A tryptophan sits on a loop at one edge of this binding site, surrounded by acidic side chains. From there, a sheet with exposed isoleucines stretches to a loop rich in arginine and lysine. The surface belongs to a DUF6705 family protein from Chryseobacterium, and the starting design was a 63-residue minibinder that laid two helices across it.

The target sequence: MKKILIIELLDYVGTWNNKIITITFKKITNKYDTTFKHYRDYLIGKFIVKDSNGNILFDNTNLSDDQAKIEGVSFRKYGTKYSLIYIDPDLCHMTGSARISFTDATKTKLEWKYSQDNDWVENECFYHGLPYSQRPEPLPSNIILTRQ

The starting binder: DRRRRRRRRMERFLDIFERIARDIIEDMLEAPPKERIEEFKEFLYELFYIAFILLPHFEKKFA

The two are predicted to dock like this:
């Protein structure tokens, strides 16, 4: 039936470039949007990224659900992939999109495919003028996340 | 300059918008034909919702 229906308050862990990310997904149900007069069921995500020494590089796990930096599209009846949007006001409104899908029927591993919009930032941005390789990389582009 | 900012803002918005729209269309095509009209209505809603969310953030990013 629905491809992501059973992801509720679950931690997924992955590694890349000597960093460890833990993403916690939460299902939001029956959220009413007063602008469009429509109810939505969707995922939000919060994450923490540490380096190999355990130093915290990024942490948004304490944000309220309404302020979550990762928000998915409305759940759909068909399809095996799920789209998410990342917007980070603390990183000069860094933006990207991700797709997640379970790799098999055990639902213990998620394929995470993320595209970050690497682009121009305002002069007031704290990483303005840095080469792309030195700018913040809060999320991996292509990894397998494992349920904890 | 302002012209470059506006063009970059539009390009970034369109990139995300297109990726998500493509995913939703793929999902819609998996639906049986008699259910596709209802799936298309949800597609339209999601497009408007995504635009409503994303545009203000891109305006702040490139203001």
């Amino acid at each position: 039936m629905k491809k992501i229906l059973i992801i509720e308050l679950l931690d997924y862990v992955g590694t890349w470039n000597n960093k460890i990310i833990t993403i916690t997904f939460k299902k939001i149900t029956n959220k009413y949007d007063t602008t469009f007069k429509h109810y939505r069921d969707y995922l939000i995500g919060k994450f923490i990224v540490k380096d190999s020494n355990g130093n915290i590089l990024f942490d948004n796990t304490n944000l309220s659900d309404d302020q979550a930096k990762i928000e998915g599209v409305s759940f759909r009846k068909y399809g095996t992939k799920y789209s998410l949007i990342y917007i980070d006001p603390d990183l000069c409104h860094m933006t990207g999109s991700a797709r997640i899908s379970f790799t098999d029927a055990t639902k213990t591993k998620l394929e995470w495919k993320y595209s970050q919009d690497n682009d121009w930032v305002e002069n007031e941005c704290f990483y303005h003028g840095l080469p792309y390789s030195q700018r913040p990389e809060p999320l991996p582009s292509n990894i397998i996340l494992t349920r904890q | 300059d302002r012209r470059r900012r506006r063009r970059r803002r539009m390009e970034r918005f369109l990139d995300i918008f297109e990726r998500i729209a493509r995913d939703i269309i793929e999902d819609m095509l998996e639906a049986p034909p008699k259910e596709r009209i209802e799936e298309f209505k949800e597609f339209l809603y999601e497009l408007f919702y995504i635009a409503f969310i994303l545009l203000p953030h891109f305006e702040k990013k490139f203001a």

All structures and binding changes here were computed, not measured.

The first variant combined p.Tyr45Gly, p.Lys60Glu, p.Lys61Phe and p.Phe62Ala in helix 2. The tyrosine had rested on target His38, both lysines on target His93, and the phenylalanine on target Trp120. In the prediction, it looked like neither a better nor a worse binder than the start, and was set aside. None of the new residues kept a steady contact, suggesting that the old ones were dispensable or offset by new salt bridges from helix 1.

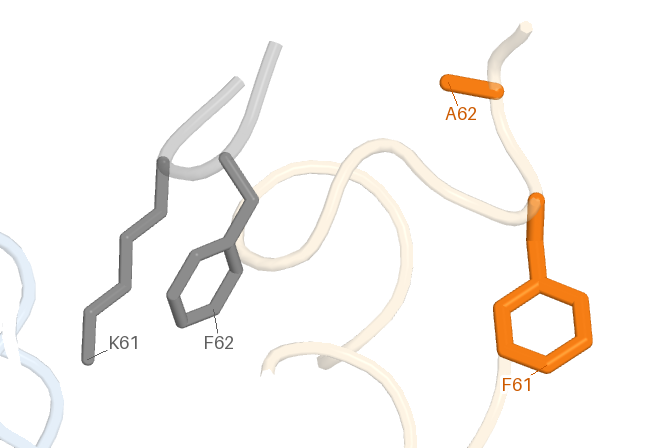
The p.Lys61Phe and p.Phe62Ala sites, with the old binder overlaid on the new pose, old side chains gray and new ones orange; target residues, blue in other close-ups, are too distant to appear. These views use one predicted model apiece and draw its polar contacts as dashes; the text counts only contacts that most of the models share.

Next came p.Glu42Gln and p.Phe43Gln in helix 2, where the glutamate grazed target His38 and the phenylalanine had no steady partner. The thing to know about this pair is that it weakened the predicted interaction. Binder Gln42 only brushed target Ser74, and the binder's tail lost its contacts from Lys60 and Phe62. The local changes did not clearly explain the loss.

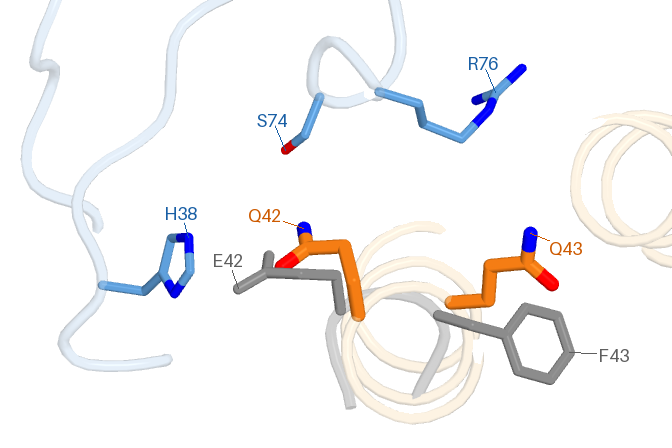
The p.Glu42Gln and p.Phe43Gln mutations with target His38, Ser74 and Arg76.

Another variant carried p.Ile16Thr in helix 1, p.Glu35His in the connecting loop, and p.Tyr49Val and p.Pro56Arg in helix 2. On the target, the isoleucine had touched Thr95 and Asp117, the glutamate Lys77 and Tyr78, and the tyrosine Asp33, Phe36, Arg40 and Glu71; the proline had no lasting contact. Computed against the start, the outcome was positive for binding, and this became the best design so far.

The pose shifted. Binder Thr16 hydrogen-bonded to target Asp117, His35 lay against target Tyr78, Val49 fitted against target Arg40 and Val73, and Arg56 formed a salt bridge with target Glu71. A smaller residue at 49 may have let the helix resettle, and replacing proline may have steadied it, but no mutation was tested alone.

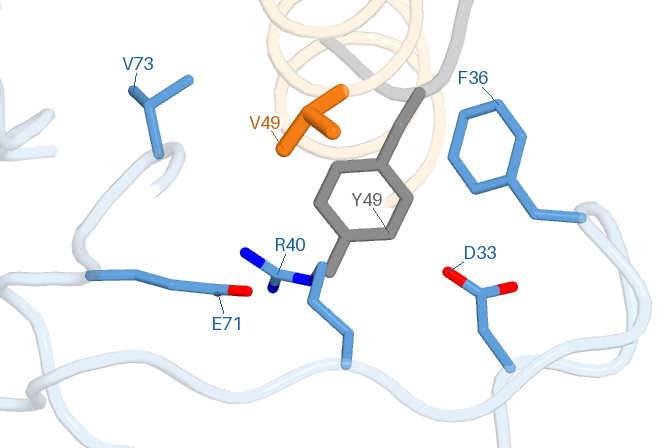
The p.Tyr49Val mutation among target Asp33, Phe36, Arg40, Glu71 and Val73.

On that new background, p.Glu42Gln and p.Glu46Lys replaced two acids. Binder Glu42 now lay against target Arg76 and Lys77, while Glu46 touched target Val73 and paired with Arg76. Relative to the best design so far, predicted binding deteriorated sharply. The glutamine lost its hold and the lysine kept only the valine contact. Putting positive charge beside an already basic loop was the likely problem.

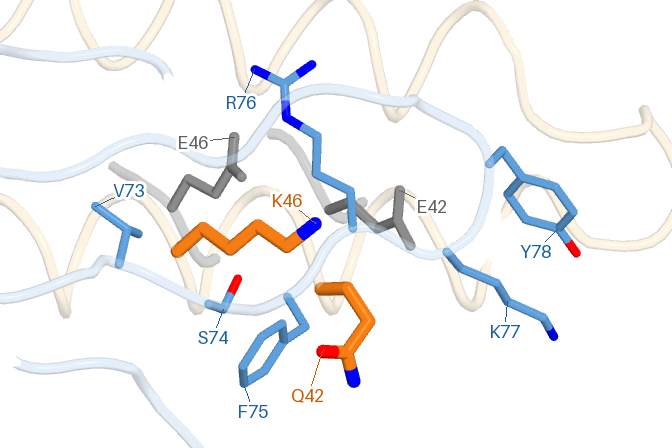
The p.Glu46Lys and p.Glu42Gln mutations beside target Val73 through Tyr78.

The mutations p.Arg12Asn, p.Arg19Ile, p.Asp27Tyr and p.Glu42Tyr removed charges from both helices. Binder Arg12 had hydrogen-bonded to the backbone of target His93 and Trp120, Arg19 had paired with target Asp117 and Asp119, and both acids had engaged the basic region around target Arg76. The computed verdict was a probable impairment. Binder Asn12 and Tyr27 found hydrogen bonds, but Ile19 hardly reached the target and Tyr42 had no steady contact. The new bonds apparently could not replace the lost salt bridges.

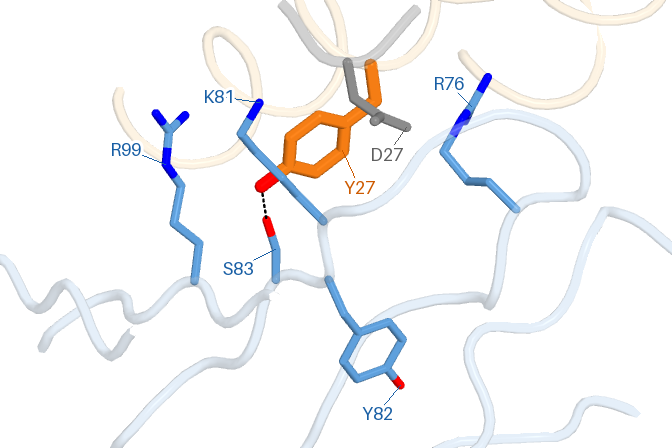
The p.Asp27Tyr mutation near target Arg76, Lys81, Ser83 and Arg99, with the old binder overlaid on the new pose.

Then came p.Asp23Thr, p.Glu30His, p.Glu38Arg and p.Ile53Lys. In helix 1, the aspartate had bonded to target Ser97 and Arg99, and Glu30 to target Lys81. In helix 2, Glu38 had touched target Tyr78, and the isoleucine target Glu71 and Ile85. The prediction flagged a large affinity loss. No reliable pose emerged, though a lysine on the hydrophobic patch and fewer acids near the basic loop were both plausible causes.

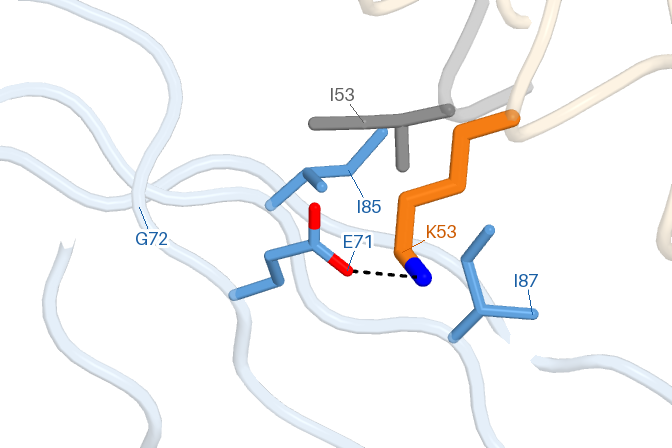
The p.Ile53Lys mutation with target Glu71, Gly72, Ile85 and Ile87.

In mid-helix 2, p.Phe48Tyr and p.Ile50Arg changed a ring resting on target Phe36 and a side chain covering target Val73 and Ile85. The modelled variant looked like a far worse binder than the best design so far. It could not be placed with confidence. Burying arginine against nonpolar residues would be costly, although the tyrosine may also have contributed.

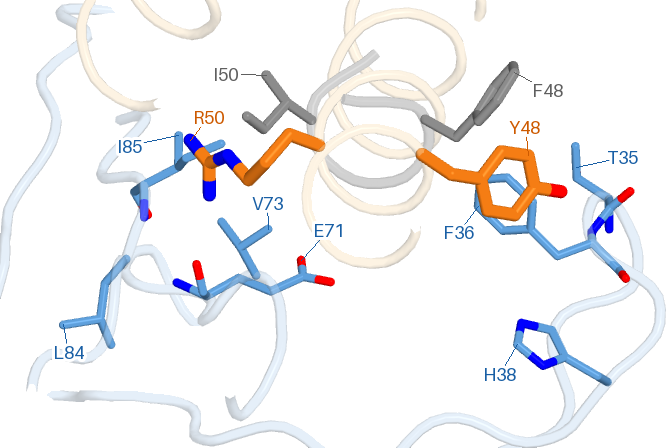
The p.Ile50Arg and p.Phe48Tyr mutations, overlaid on the earlier pose, with target Phe36, Val73 and Ile85.

The next variant combined p.Ile20Gly, p.Asp27Leu and p.Glu39Trp. The isoleucine had sat on target Ile85 and Ser97, the aspartate had paired with target Arg76 and Lys81, and the glutamate had skimmed target Tyr78. Together, these mutations greatly weakened the predicted interaction. The pose was uncertain, but glycine would be expected to leave a gap and loosen helix 1, and leucine cannot form salt bridges.

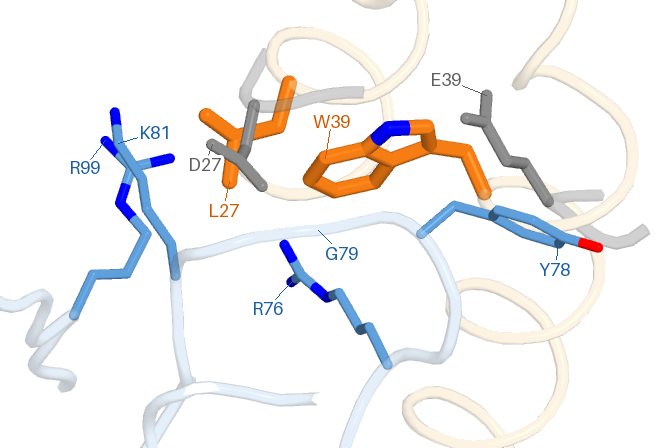
The p.Asp27Leu and p.Glu39Trp mutations, overlaid on the earlier pose, with target Arg76, Tyr78, Lys81 and Arg99.

Helix 2 then received p.Glu42Asp, p.Tyr45Phe, p.Glu46Tyr and p.Leu54Asn. Both glutamates had engaged target Arg76, the tyrosine had hydrogen-bonded to target His38, and the leucine had just reached target Ile87. Computed against the best design so far, the outcome was strongly negative for binding. With no trustworthy pose, the lost charge at 46 and the lost hydroxyl at 45 were only suspects.

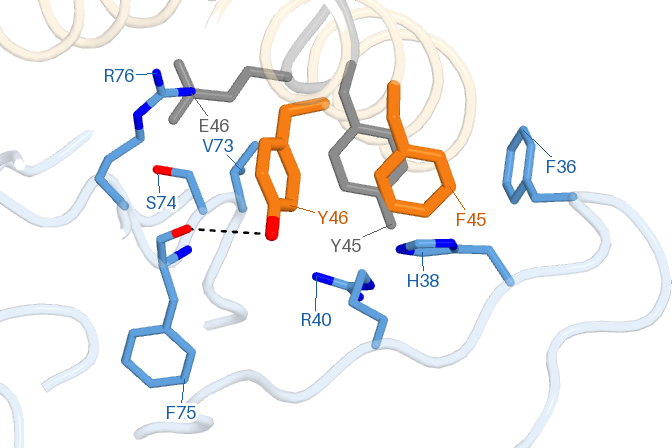
The p.Glu46Tyr and p.Tyr45Phe mutations with target His38, Val73, Ser74 and Arg76.

In helix 1, p.Glu11Gly and p.Arg12Thr altered two neighbors of target Trp120, while p.Ile20Lys replaced the isoleucine over target Ile85 and Ser97. Predicted binding fell far below that of the best design so far. Binder Gly11 and Thr12 largely let go of the tryptophan. Binder Lys20 reached the backbone of target Leu84 and Ala98, but those hydrogen bonds may not have repaid the cost of burying its charge.

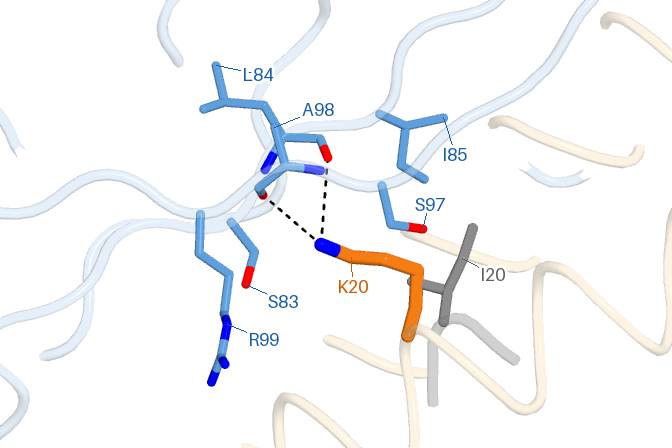
The p.Ile20Lys mutation with target Leu84, Ile85, Ser97 and Ala98.

The pair p.His35Leu and p.Arg56Tyr changed the loop residue on target Tyr78 and the helix 2 partner of target Glu71. The prediction pointed to impaired binding. The leucine made only glancing contact, and the new tyrosine had no steady partner. Losing the salt bridge, the loop packing or both could account for that.

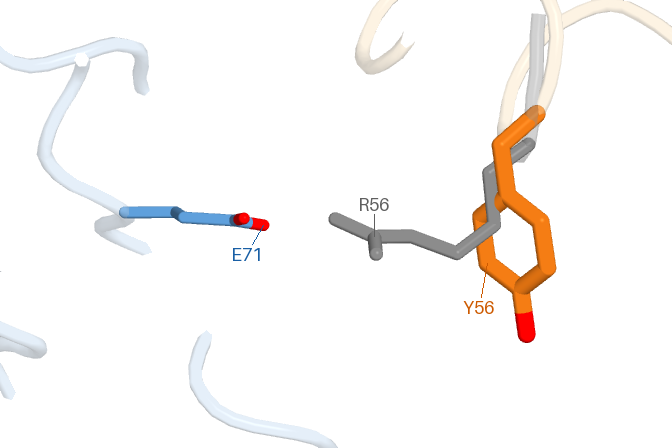
The p.Arg56Tyr mutation with target Glu71.

Next were p.His35Met, p.Phe48Tyr, p.His57Val and p.Phe62Gly. The first three positions had touched target Tyr78, Phe36 and Ile87, respectively, while the fourth was free. This variant was flagged for a steep drop in predicted affinity. It had no dependable pose to explain why. It shared p.Phe48Tyr with an earlier large loss, but other mutations were present both times.

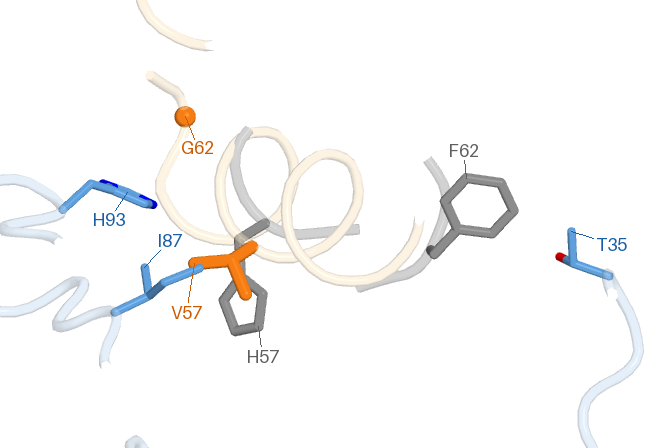
The p.His57Val and p.Phe62Gly mutations, overlaid on the earlier pose, with target Thr35, Ile87 and His93.

With p.Arg19Glu and p.Phe52His, the binder exchanged an arginine paired with target Asp117 and Asp119, and a ring lying on target Asp33 and Phe36. The result looked like a worse binder in the prediction. Binder Glu19 hydrogen-bonded to target Ser115 but sat close to the negative Asp117, while binder His52 kept both of the old ring's partners. Charge repulsion seemed the likelier cause.

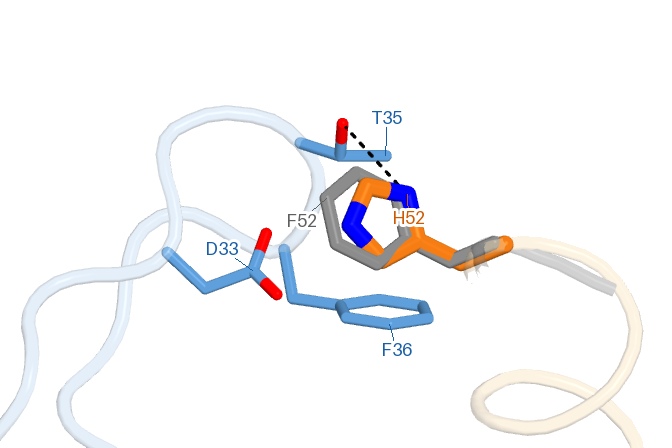
The p.Phe52His mutation with target Asp33, Thr35 and Phe36.

The mutation p.Glu46Asp shortened the acid facing target Val73 and Arg76, and came with p.Phe62Leu in the unengaged tail. The upshot was a weaker modelled interaction. Binder Asp46 kept the salt bridge and added hydrogen bonds to target Ser74, and Leu62 stayed free, so local contacts did not explain the decline. Farther away, helix 1 lost some of its contact with target Trp120.

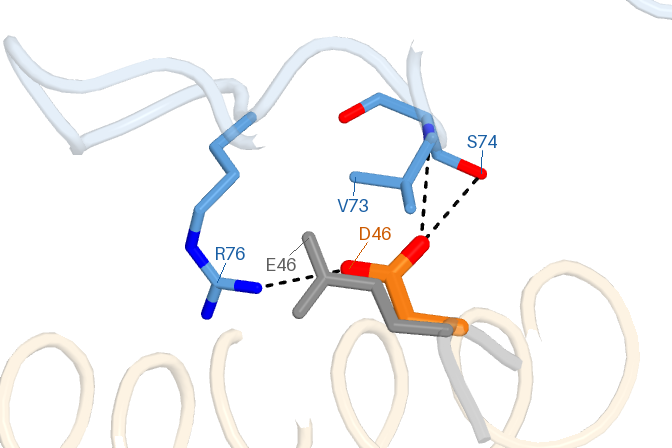
The p.Glu46Asp mutation with target Val73, Ser74 and Arg76.

Early in helix 1, p.Arg9Phe and p.Phe13Leu replaced residues with no steady target contact. The computed outcome was strongly positive for binding, and both were carried forward in the new best design so far. Binder Phe9 settled against target His93, Leu13 remained off the target, and binder Glu42 gained a salt bridge with target Arg76. The new ring packing may have anchored this end of the helix, though the leucine could have helped by adjusting the fold.

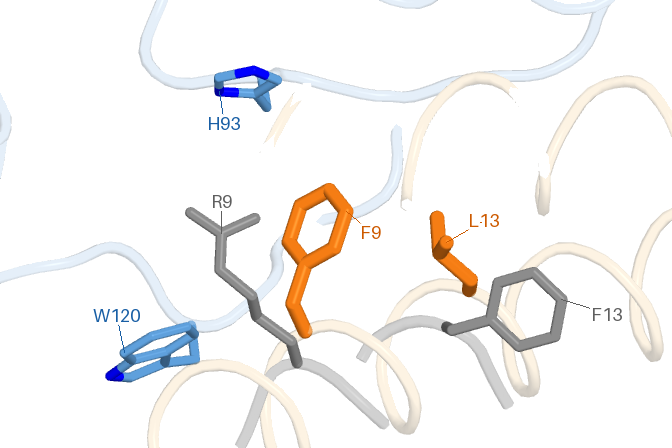
The p.Arg9Phe and p.Phe13Leu mutations with target His93 and Trp120.

Then p.Glu38Trp and p.Phe52Asp changed helix 2 where the glutamate met target Tyr78 and the phenylalanine met target Asp33 and Phe36. Relative to the best design so far, predicted binding was essentially unchanged, and neither was kept. Binder Trp38 spread across target Lys77 and Tyr78, while Asp52 still touched target Phe36 but approached the like-charged Asp33. Extra packing may have balanced the repulsion.

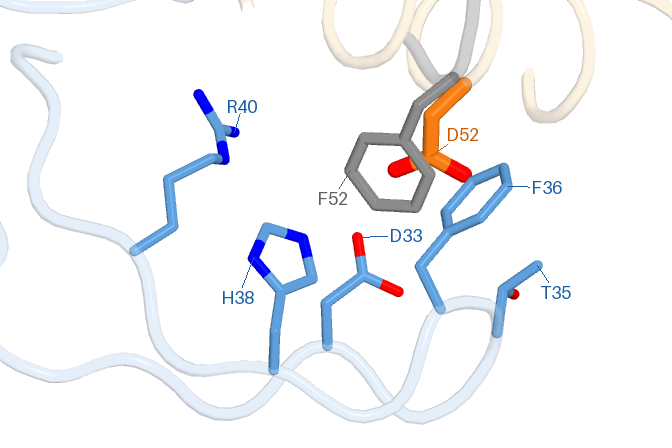
The p.Phe52Asp mutation with target Asp33, Phe36, His38 and Arg40.

The mutations p.His35Asn and p.Lys61Phe replaced the histidine on target Tyr78 and a lysine that touched target His93 and paired with Glu122. The prediction was a probable wash, so the best design so far stood. Binder Asn35 still met the tyrosine, and Phe61 still met target His93. Preserving that packing was perhaps enough, even without the salt bridge.

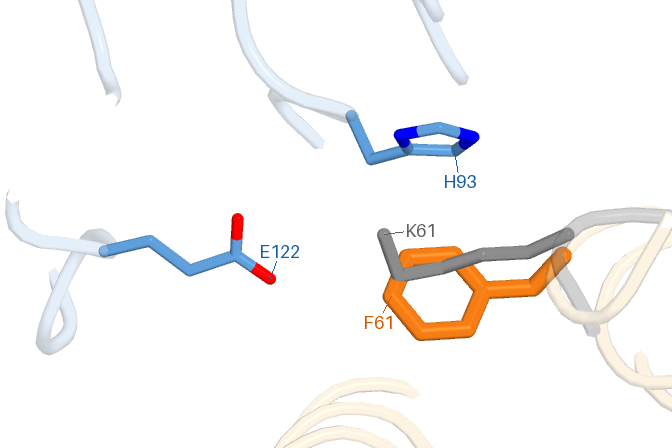
The p.Lys61Phe mutation with target His93 and Glu122.

The same p.Lys61Phe mutation beside target His93 returned with p.Asp15Arg and p.Glu59Arg, which replaced an unpartnered acid in each helix. The prediction flagged an affinity gain, and all three entered the best design so far. Binder Arg15 formed a salt bridge with target Asp119, Arg12 gained a hydrogen bond to the backbone of target Cys92, and Phe61 stayed on target His93. Since binder Arg59 made no steady contact and p.Lys61Phe had appeared in two neutral variants, the charge reversal at 15 was the most plausible contributor.

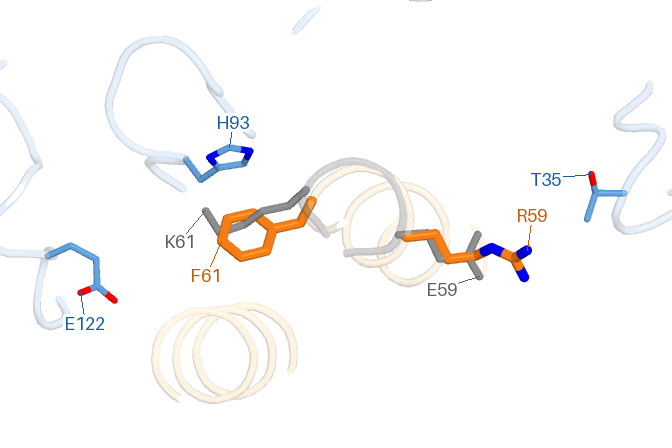
The p.Lys61Phe and p.Glu59Arg mutations with target Thr35, His93 and Glu122.

The pair p.Asp23Gln and p.Glu46Ile neutralized the acids beside target Arg99 and Arg76, respectively. As modelled, this looked like a much worse binder than the best design so far. Binder Gln23 added a hydrogen bond to target Ser97, while Ile46 kept its packing but lost the salt bridge. Binder Phe9 also slipped off target His93. Packing alone apparently could not substitute for charge on this side of the site.

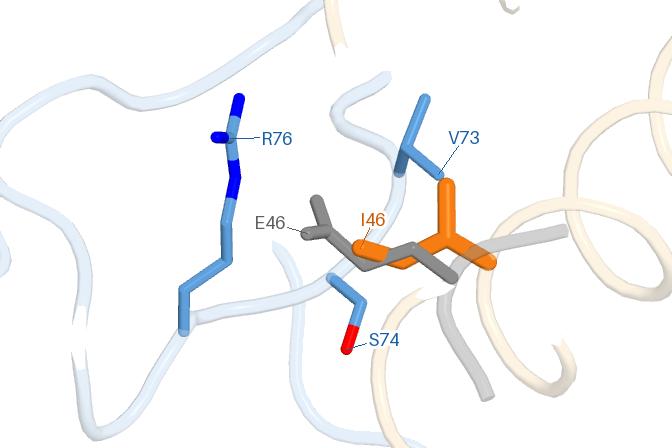
The p.Glu46Ile mutation with target Val73, Ser74 and Arg76.

The best design overall therefore carried p.Arg9Phe, p.Phe13Leu, p.Asp15Arg, p.Ile16Thr, p.Glu35His, p.Tyr49Val, p.Pro56Arg, p.Glu59Arg and p.Lys61Phe. It was predicted to bind far better than the start, with a confidently modelled interface.

Its sequence: DRRRRRRRFMERLLRTFERIARDIIEDMLEAPPKHRIEEFKEFLYELFVIAFILLRHFRKFFA

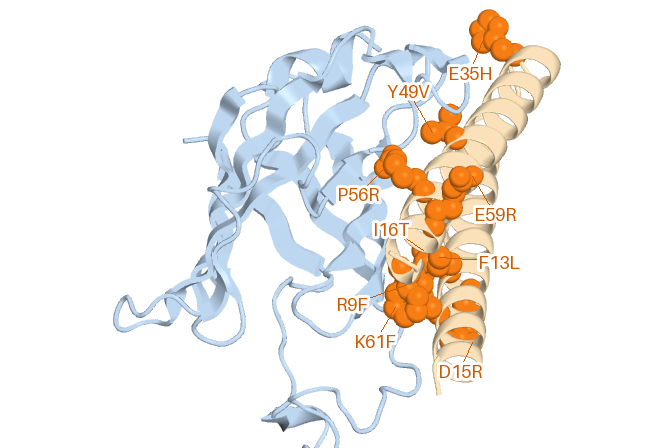
The final complex, with the target pale blue, the binder pale orange and side chains that differ from the start as orange spheres.

The predictions favored a binder that matched three zones of this target, although mutations always came in groups and individual roles remain inferences. At the acidic loop around target Asp117, Asp119 and Trp120, they favored arginines at binder positions 12, 15 and 19, with a phenylalanine at 9 against nearby target His93. Over the central patch of target Val73 and Ile85, they favored aliphatic side chains: isoleucine at binder positions 20, 50 and 53, and a compact valine at 49. Facing target Arg76, Lys81 and Arg99, they favored acids at binder positions 23, 27, 30, 42 and 46, with full-length glutamate at the last two. An arginine at 56 complemented target Glu71.

Binder positions 35, 38, 52 and 61 tolerated some substitutions. The changes to avoid, by these predictions, were placing charge on the hydrophobic center, removing the arginines that faced the acidic loop, and neutralizing or reversing the acids that faced the basic one.